# Substitutions in a minibinder against a Sphingobium DUF86 protein

The target is a DUF86 domain-containing protein from Sphingobium, and the sequence used may be just one domain of it. Its site is mostly helical, mixing nonpolar patches with charged side chains.

Target sequence: MSEWDRDRDLLELIIELIGHVQRRVPKLTAADFLVDKDEIDLTAFRLLHIGEATNKLSPEFKARYPAMPWADIYRMRNIISHDYFGLDPHIVWQTAMHGMEELLVICRAELNSLN

Starting design, a 78-residue minibinder: DNSVSSFEEFLILVYIYASGKYVERYEKNPDNKELREILEIFLKDLQEMYEEIKDKDSELAEKVKEAIEKIKKALEKN

A model of the two together, with the target as the first chain:
């Protein structure tokens, strides 16, 4: 499988997973989310897989978007993977509400350029 | 310019907050070797973050430095 085909599959997965988070989490209040273990775990699982797929994107793709803080994204994914069932719900909430918009924009832009 | 973007600032602030929560957990259970290992990861990462941003955003760099010192203090107690 070509590196291009792999990036395409990863970009589609990232967009799908972000979509699931964005359709579900903003419908909750922070107070309701922070005590709902099922929502916290589901969202953390999705954030973990978003981060993992992002980490697997090719160096060539990442080089096209040098303004993205790839090192900080890698660090966040690394911490989530070490303790995602014990992750503080405030971290999960903040990342779900505010931490994915820039990634979504560049993933969509890259897929559109593949036309 | 070579300033810290709003998105990077957000990620760094979340990381600082996360590190503080693990310090609290570790101080309540200092025999937990996994929590200690996680704190050592945070310490290394925050030190790298400080070096990356200290010349770009001195105010944010000071917050990172404060988080580093809290971790070092917690690790030295045990």
């Amino acid at each position: 499988m070509s590196e291009w085909d792999r990036d395409r599959d990863l970009l589609e997965l990232i967009i799908e997973l972000i979509g699931h988070v964005q359709r579900r989490v903003p419908k909750l209040t922070a107070a309701d989310f922070l005590v709902d273990k099922d929502e916290i775990d589901l969202t953390a699982f999705r954030l973990l897989h978003i981060g993992e797929a992002t980490n697997k994107l090719s160096p060539e793709f990442k080089a096209r978007y040098p303004a993205m803080p790839w090192a900080d994204i890698y660090r966040m994914r690394n911490i989530i993977s070490h303790d995602y069932f014990g992750l503080d719900p405030h971290i999960v909430w903040q990342t779900a509400m505010h931490g994915m918009e820039e990634l979504l924009v560049i993933c969509r832009a890259e897929l559109n350029s593949l036309n | 310019d070579n300033s810290v973007s709003s998105f990077e600032e957000f990620l760094i602030l979340v990381y600082i907050y996360a590190s503080g929560k693990y310090v609290e957990r570790y101080e309540k259970n200092p025999d937990n070797k996994e929590l200690r290992e996680i704190l050592e990861i945070f310490l290394k990462d925050l030190q790298e973050m400080y070096e990356e941003i200290k010349d770009k955003d001195s105010e944010l760099a000071e917050k990172v430095k404060e988080a580093i010192e809290k971790i070092k203090k917690a690790l030295e107690k045990n």

The binder's first helix lies across target Pro69, Met76 and Ile91, while its second faces target Arg75 and Ile79. Every substitution is in the binder, and the contact partners named are the target's. All structures and binding effects are computed, not measured. Each step starts from the best design so far and is compared with it.

## Step 1: F10L, K21H and M49Y

Binder Phe10 rests against target Gln94, Thr95, His98 and Gly99, Lys21 grazes Asp88, and Met49 lies against Arg75. Do F10L, K21H and M49Y improve predicted binding?

Result: No, they make it much worse, and no reliable complex emerges. Losing the ring at position 10 may matter, but the substitutions cannot be judged separately.

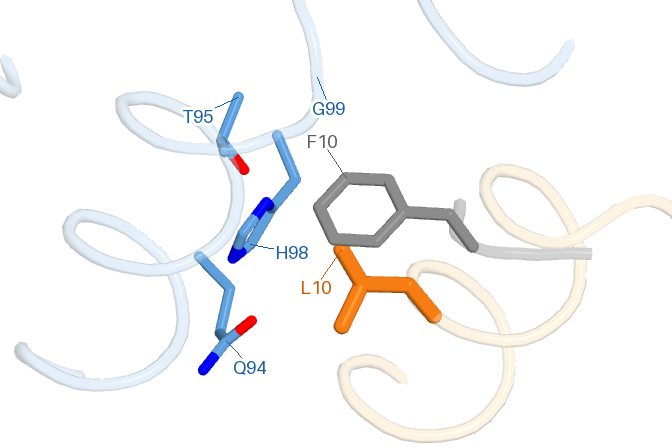
F10L beside target Gln94, Thr95, His98 and Gly99, with the old side chain gray, the new one orange and target residues blue. Each close-up shows one of several predicted models, with close polar atoms joined by dashes; some don't hold up in repeat predictions, and the text doesn't count them.

## Step 2: D45W

Binder Asp45, in the second helix, sits against target Arg75. Is the D45W variant predicted to gain or lose affinity?

Result: It is predicted to lose a great deal, and its placement becomes uncertain. A bulky, neutral indole probably suits this spot less than a small acid beside the positive arginine.

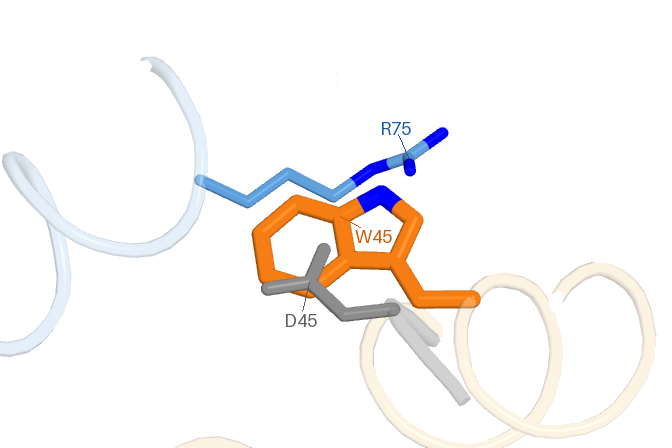
D45W beside target Arg75.

## Step 3: L11A

Binder Leu11, in the first helix, touches target Pro69 and Asp72. Is it correct to say that L11A outperforms the starting design in predicted binding?

Result: No, it underperforms badly, with no dependable binding arrangement. Alanine's methyl group probably leaves a gap where leucine fills the interface.

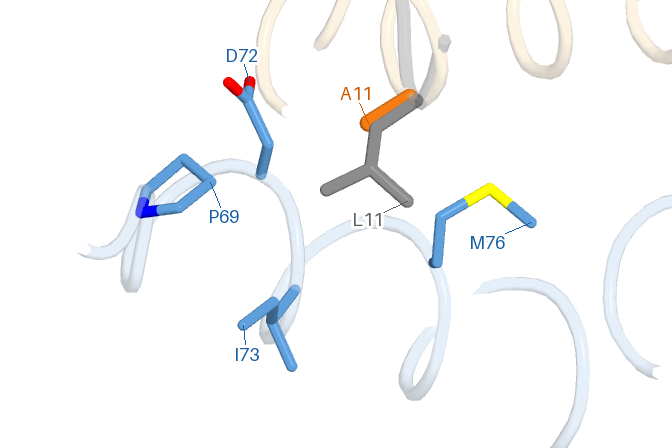
L11A, laid onto the earlier design's pose, with target Pro69, Asp72, Ile73 and Met76.

## Step 4: I41Q, D45T and E52A

Binder Ile41 contacts target Ile79 and His82, Asp45 meets Arg75, and Glu52 forms a salt bridge with Arg75 while lying near the like-charged Asp72. Do I41Q, D45T and E52A improve predicted binding?

Result: No, they make it worse, and the docking is uncertain. Removing acids around Arg75 and making a nonpolar contact polar could both contribute.

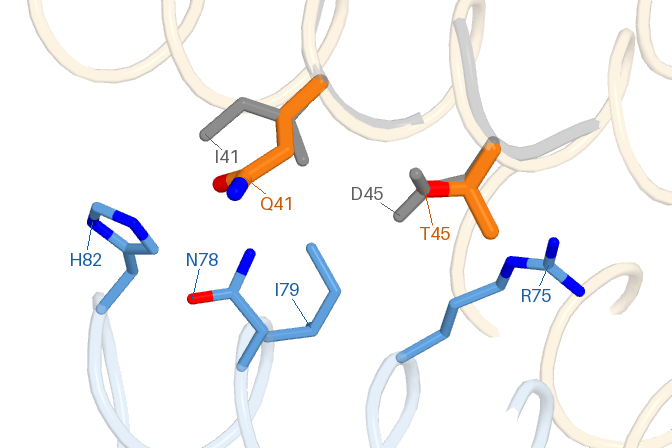
I41Q and D45T, laid onto the earlier design's pose, with target Arg75, Asn78, Ile79 and His82.

## Step 5: F7L, E8Q and A18Y

Binder Phe7 covers target Met68, Pro69, Ile73, Gly99 and Glu102. Glu8 touches Pro69 near the like-charged Asp72, and Ala18 only brushes Ile91. Is a variant with F7L, E8Q and A18Y expected to gain or lose affinity?

Result: It is expected to gain, and all three substitutions are carried forward. Leu7 keeps the old contacts except Ile73, and Gln8 hydrogen-bonds to Asp72. Tyr18 reaches Ile79 and Ile91 and hydrogen-bonds to the Asp88 backbone. Elsewhere, binder Leu11 gains Met76, while binder Tyr22 loses its hydrogen bond to Asp83. Relieved repulsion and better filling plausibly help, though no single substitution can take the credit.

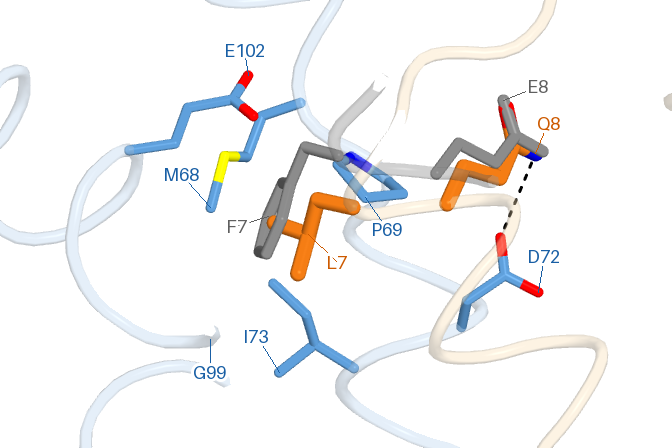
F7L and E8Q with target Met68, Pro69, Asp72, Ile73, Gly99 and Glu102.

## Step 6: D45Y

Binder Asp45 remains next to target Arg75. Does D45Y outperform the best design so far in predicted binding?

Result: No, it falls far behind, and the model cannot place it reliably. As with tryptophan, an aromatic ring seems a poor replacement for the compact acid.

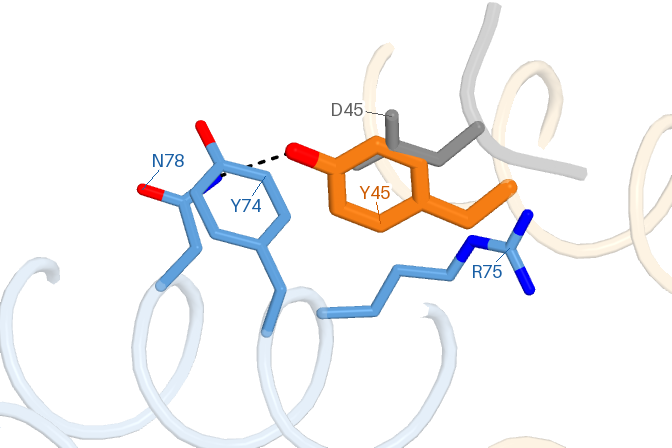
D45Y with target Tyr74, Arg75 and Asn78.

## Step 7: Y18F

Binder Tyr18 lies against target Ile79 and Ile91 and hydrogen-bonds to the Asp88 backbone. Does Y18F improve predicted binding?

Result: No, it makes it much worse, leaving no trustworthy complex. Only the hydroxyl is removed, which suggests that a ring here needs that group to satisfy the polar backbone nearby.

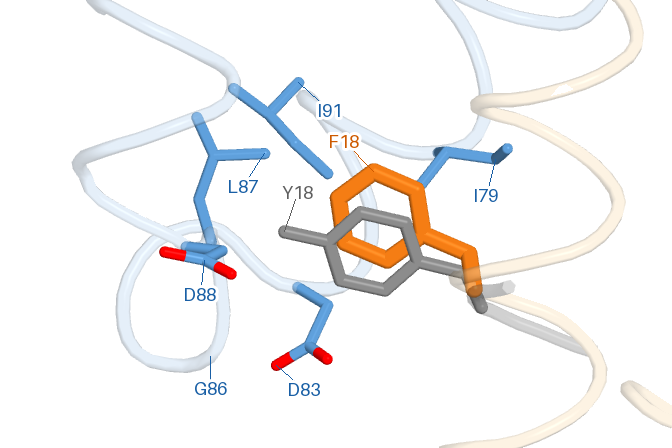
Y18F with target Ile79, Asp83, Gly86, Leu87, Asp88 and Ile91.

## Step 8: Y15L, Y18A and E34D

Binder Tyr15 touches target Arg75 and Ile79, Tyr18 meets Ile79, Ile91 and the Asp88 backbone, and Glu34 has no steady partner. Is a variant with Y15L, Y18A and E34D predicted to gain or lose affinity?

Result: It is predicted to lose affinity. Leu15 keeps its neighbours and adds Met76, but Ala18 only grazes Ile91, and Asp34 makes no lasting contact. The binder gains contacts from Phe10 to Gly99, Tyr22 to Asp83 and Ile41 to His82, apparently too little to offset the lost tyrosines. The contacts do not explain why this variant suffers less than Y18F.

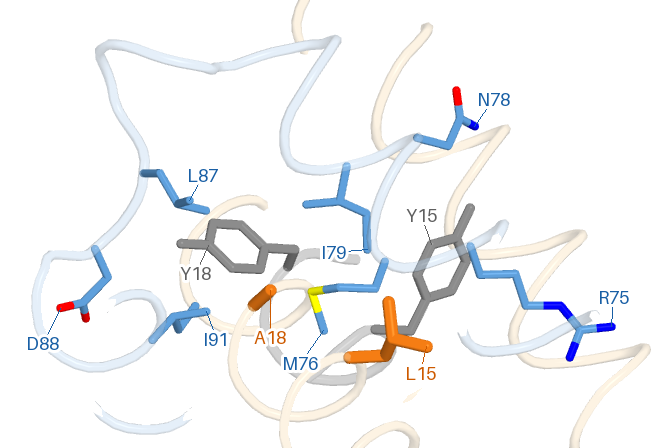
Y15L and Y18A with target Arg75, Met76, Ile79, Asp88 and Ile91.

## Step 9: F10Y, V14T and E52K

Binder Phe10 touches target Gln94 and Thr95, Val14 nestles against Met76 and Ile91, and Glu52 pairs with Arg75 near Asp72. Is it correct that F10Y, V14T and E52K together beat the best design so far in predicted binding?

Result: No, the variant trails by a wide margin and has no settled position. Threonine may bring an unwelcome hydroxyl to a nonpolar patch, and lysine may repel Arg75, but neither effect is isolated.

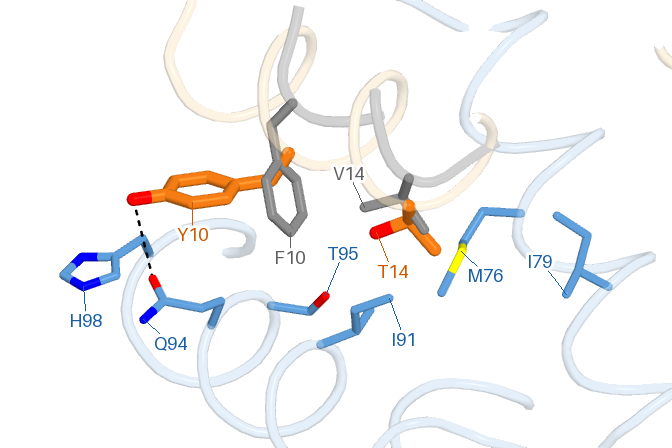
F10Y and V14T with target Met76, Ile91, Gln94 and Thr95.

## Step 10: L7A, V14Y and E48Q

Binder Leu7 contacts target Met68, Pro69, Gly99 and Glu102, Val14 meets Met76 and Ile91, and Glu48 forms a salt bridge with Arg75. Do L7A, V14Y and E48Q improve predicted binding?

Result: No, it drops sharply, and no convincing complex forms. A gap at position 7, crowding at 14 and lost charge at 48 are all possible causes.

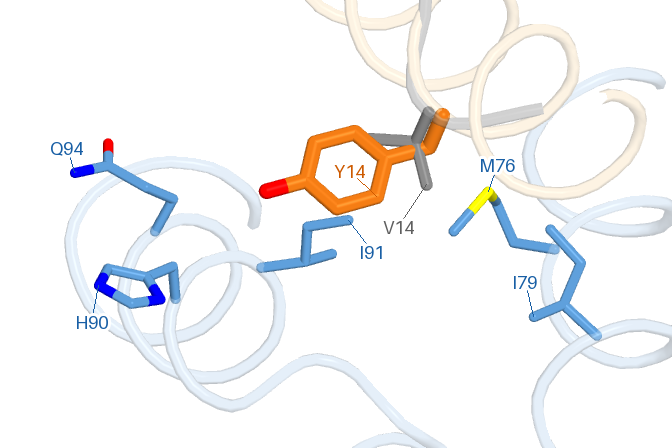
V14Y, laid onto the earlier design's pose, with target Met76, Ile79, His90, Ile91 and Gln94.

## Step 11: E48T

Binder Glu48, in the second helix, is paired with target Arg75. Is E48T expected to gain or lose affinity?

Result: It is expected to lose affinity. Thr48 hardly reaches Arg75, and binder Glu52 loses its own salt bridge to that residue. The long acid probably helps hold the arginine where neighbouring acids can engage it.

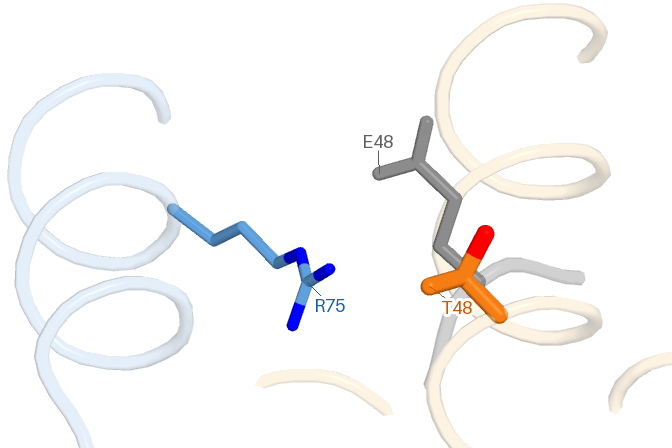
E48T beside target Arg75.

## Step 12: L7K

Binder Leu7 sits among target Met68, Pro69, Gly99 and Glu102. Does L7K outperform the best design so far in predicted binding?

Result: No, it underperforms greatly, and its docking is unreliable. Despite the nearby Glu102, this patch seems to favor a nonpolar side chain such as leucine or the original phenylalanine.

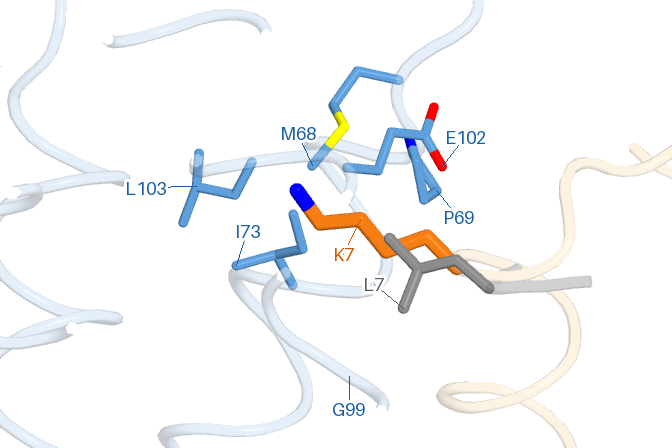
L7K, laid onto the earlier design's pose, with target Met68, Pro69, Ile73, Gly99, Glu102 and Leu103.

## Step 13: F10M, I12L and M49L

Binder Phe10 rests on target Gln94 and Thr95, Ile12 skims Asp72, and Met49 lies along Arg75. Do F10M, I12L and M49L improve predicted binding?

Result: No, they make it far worse, with no clear binding mode. All three remain nonpolar, so side-chain shape may be what matters, though the responsible position is unknown.

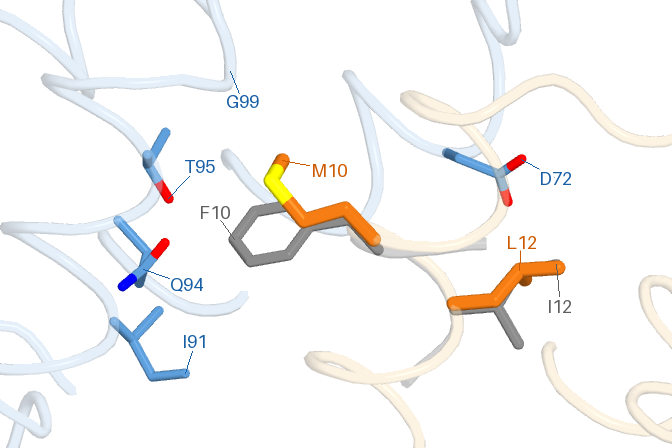
F10M and I12L with target Asp72, Ile91, Gln94, Thr95 and Gly99.

## Step 14: Y17Q

Binder Tyr17, in the first helix, leans on target Asp88 and Ile91 and hydrogen-bonds to Asp88. Is Y17Q predicted to gain or lose affinity?

Result: A loss is predicted. Gln17 keeps only a faint contact with Ile91, and binder Leu7 slips off Gly99. Glutamine can form hydrogen bonds but apparently lacks the reach and flat surface needed here.

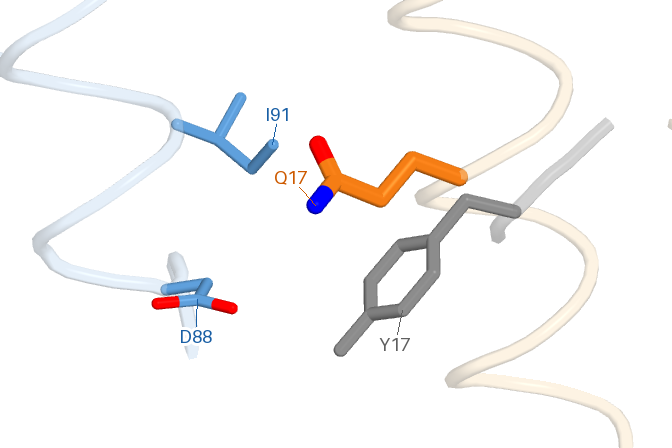
Y17Q with target Asp88 and Ile91.

## Step 15: Q8N, L11V and Y17G

Binder Gln8 touches target Pro69 and hydrogen-bonds to Asp72. Leu11 contacts Pro69, Asp72, Ile73 and Met76, and Tyr17 engages Asp88 and Ile91. Is it correct that Q8N, L11V and Y17G together surpass the best design so far in predicted binding?

Result: No, the variant falls far short and cannot be placed with confidence. Every substitution shortens a contacting side chain, and glycine may also destabilize the helix.

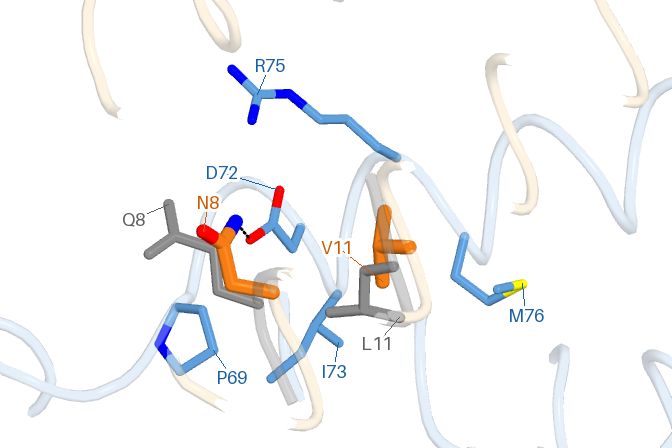
L11V and Q8N with target Pro69, Asp72, Ile73, Arg75 and Met76.

## Step 16: I38L

Binder Ile38, in the second helix, has no steady target contact in the best design so far. Does I38L improve predicted binding?

Result: Yes, by a large margin, and it is carried forward. Leu38 settles against target His82, while binder Tyr22 also meets His82 and recovers its hydrogen bond to Asp83. Leucine branches farther from the backbone than isoleucine, which probably lets it reach the histidine and steady this edge of the interface.

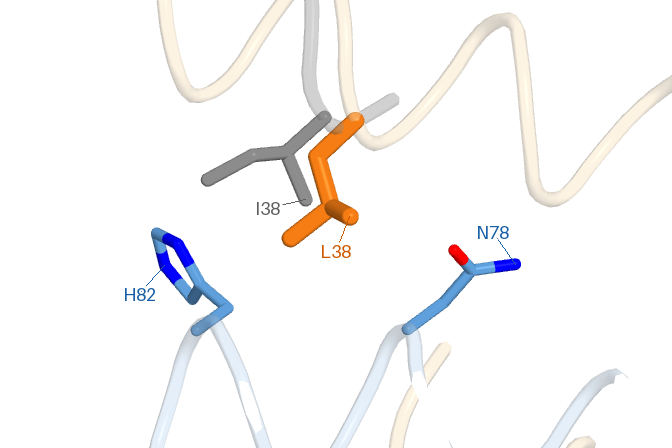
I38L with target Asn78 and His82.

## Step 17: D45Y

With Leu38 in place, binder Asp45 lies against target Arg75, forms a salt bridge with it and hydrogen-bonds to Asn78. Is D45Y expected to gain or lose affinity in this setting?

Result: It is expected to lose heavily, with the binder's position left in doubt. Tyrosine cannot form the salt bridge, and its bulk may disturb nearby residues.

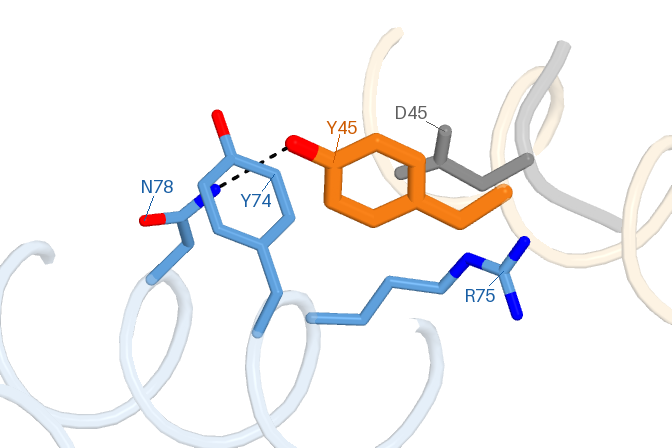
D45Y with target Tyr74, Arg75 and Asn78.

## Step 18: Y15I

Binder Tyr15 now spans target Arg75, Met76 and Ile79 and hydrogen-bonds to Asn78. Does Y15I outperform the best design so far in predicted binding?

Result: No, it does far worse. Ile15 retains only Arg75 and Ile79. Binder Asp45 also loses its bond to Asn78, and binder Tyr22 leaves His82, so the tyrosine at 15 probably supports contacts beyond its own.

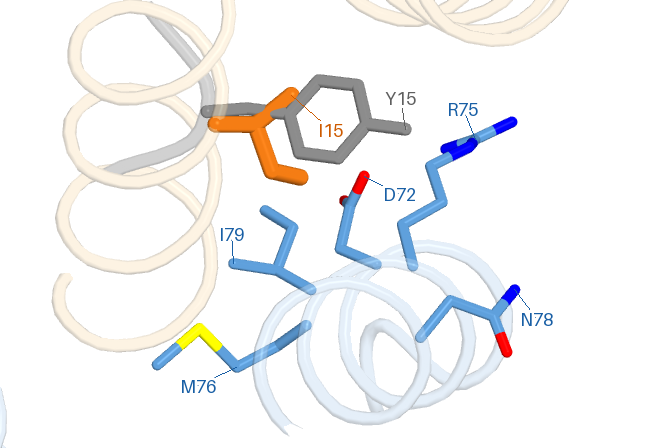
Y15I with target Asp72, Arg75, Met76, Asn78 and Ile79.

## Step 19: Y15I, N29D and D45Y

Binder Tyr15 and Asp45 both engage target Arg75 and Asn78, with Tyr15 also touching Met76 and Ile79. Binder Asn29, in a loop, has no steady partner. Do Y15I, N29D and D45Y improve predicted binding?

Result: No, they make it much worse. Tyr45 fits against Arg75, Asn78 and Ile79 and hydrogen-bonds to Asn78, but the salt bridge is gone. Ile15 touches only Ile79, and Asp29 makes no lasting contact. Binder Tyr18 loses Ile79, and Tyr22 loses His82. The smaller residue at 15 may make room for the ring at 45 without making up for these losses.

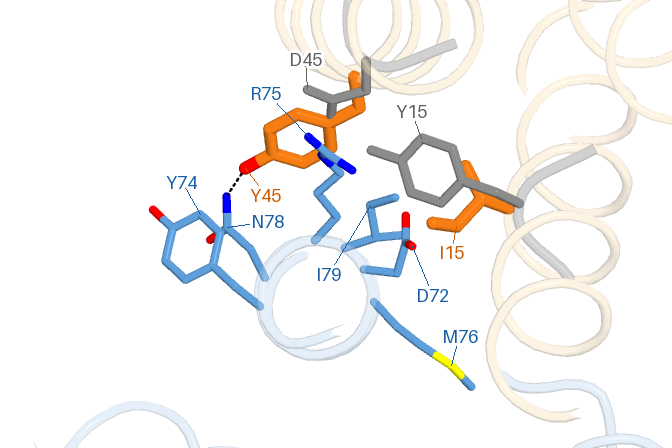
Y15I and D45Y with target Arg75, Met76, Asn78 and Ile79.

## The final design

The best design overall comes from step 16 and carries F7L, E8Q, A18Y and I38L. It is predicted to bind far better than the starting design, with a confidently modelled interface.

Final sequence: DNSVSSLQEFLILVYIYYSGKYVERYEKNPDNKELRELLEIFLKDLQEMYEEIKDKDSELAEKVKEAIEKIKKALEKN

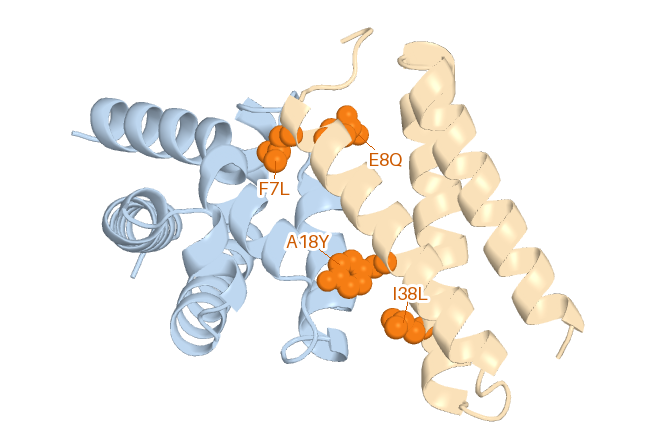
The final complex, with the target pale blue, the binder pale orange and the side chains that differ from the start as orange spheres.

## What this target wants from a binder

Along the binder's first helix, the predictions favor nonpolar side chains: Leu7 against target Met68 and Pro69, and Leu11 against Ile73 and Met76. Phe10, Val14 and a neutral Gln8 beside target Asp72 also belong to the favored design, although they are only ever changed in combination.

Tyrosines are favored at binder positions 15, 17 and 18, where the rings cover nonpolar surface and the hydroxyls reach target Asn78, Asp88 and the Asp88 backbone, respectively. At the edge, Leu38 and Tyr22 meet target His82, while Tyr22 and Arg25 engage Asp83. On the second helix, the predictions favor acids around target Arg75, most clearly Asp45 and Glu48.

They disfavor a positive charge at position 7, a small residue at 11, aromatic bulk at 45, loss of the acid at 48, and replacement of the tyrosines at 15, 17 or 18, where even removing the hydroxyl of Tyr18 is costly.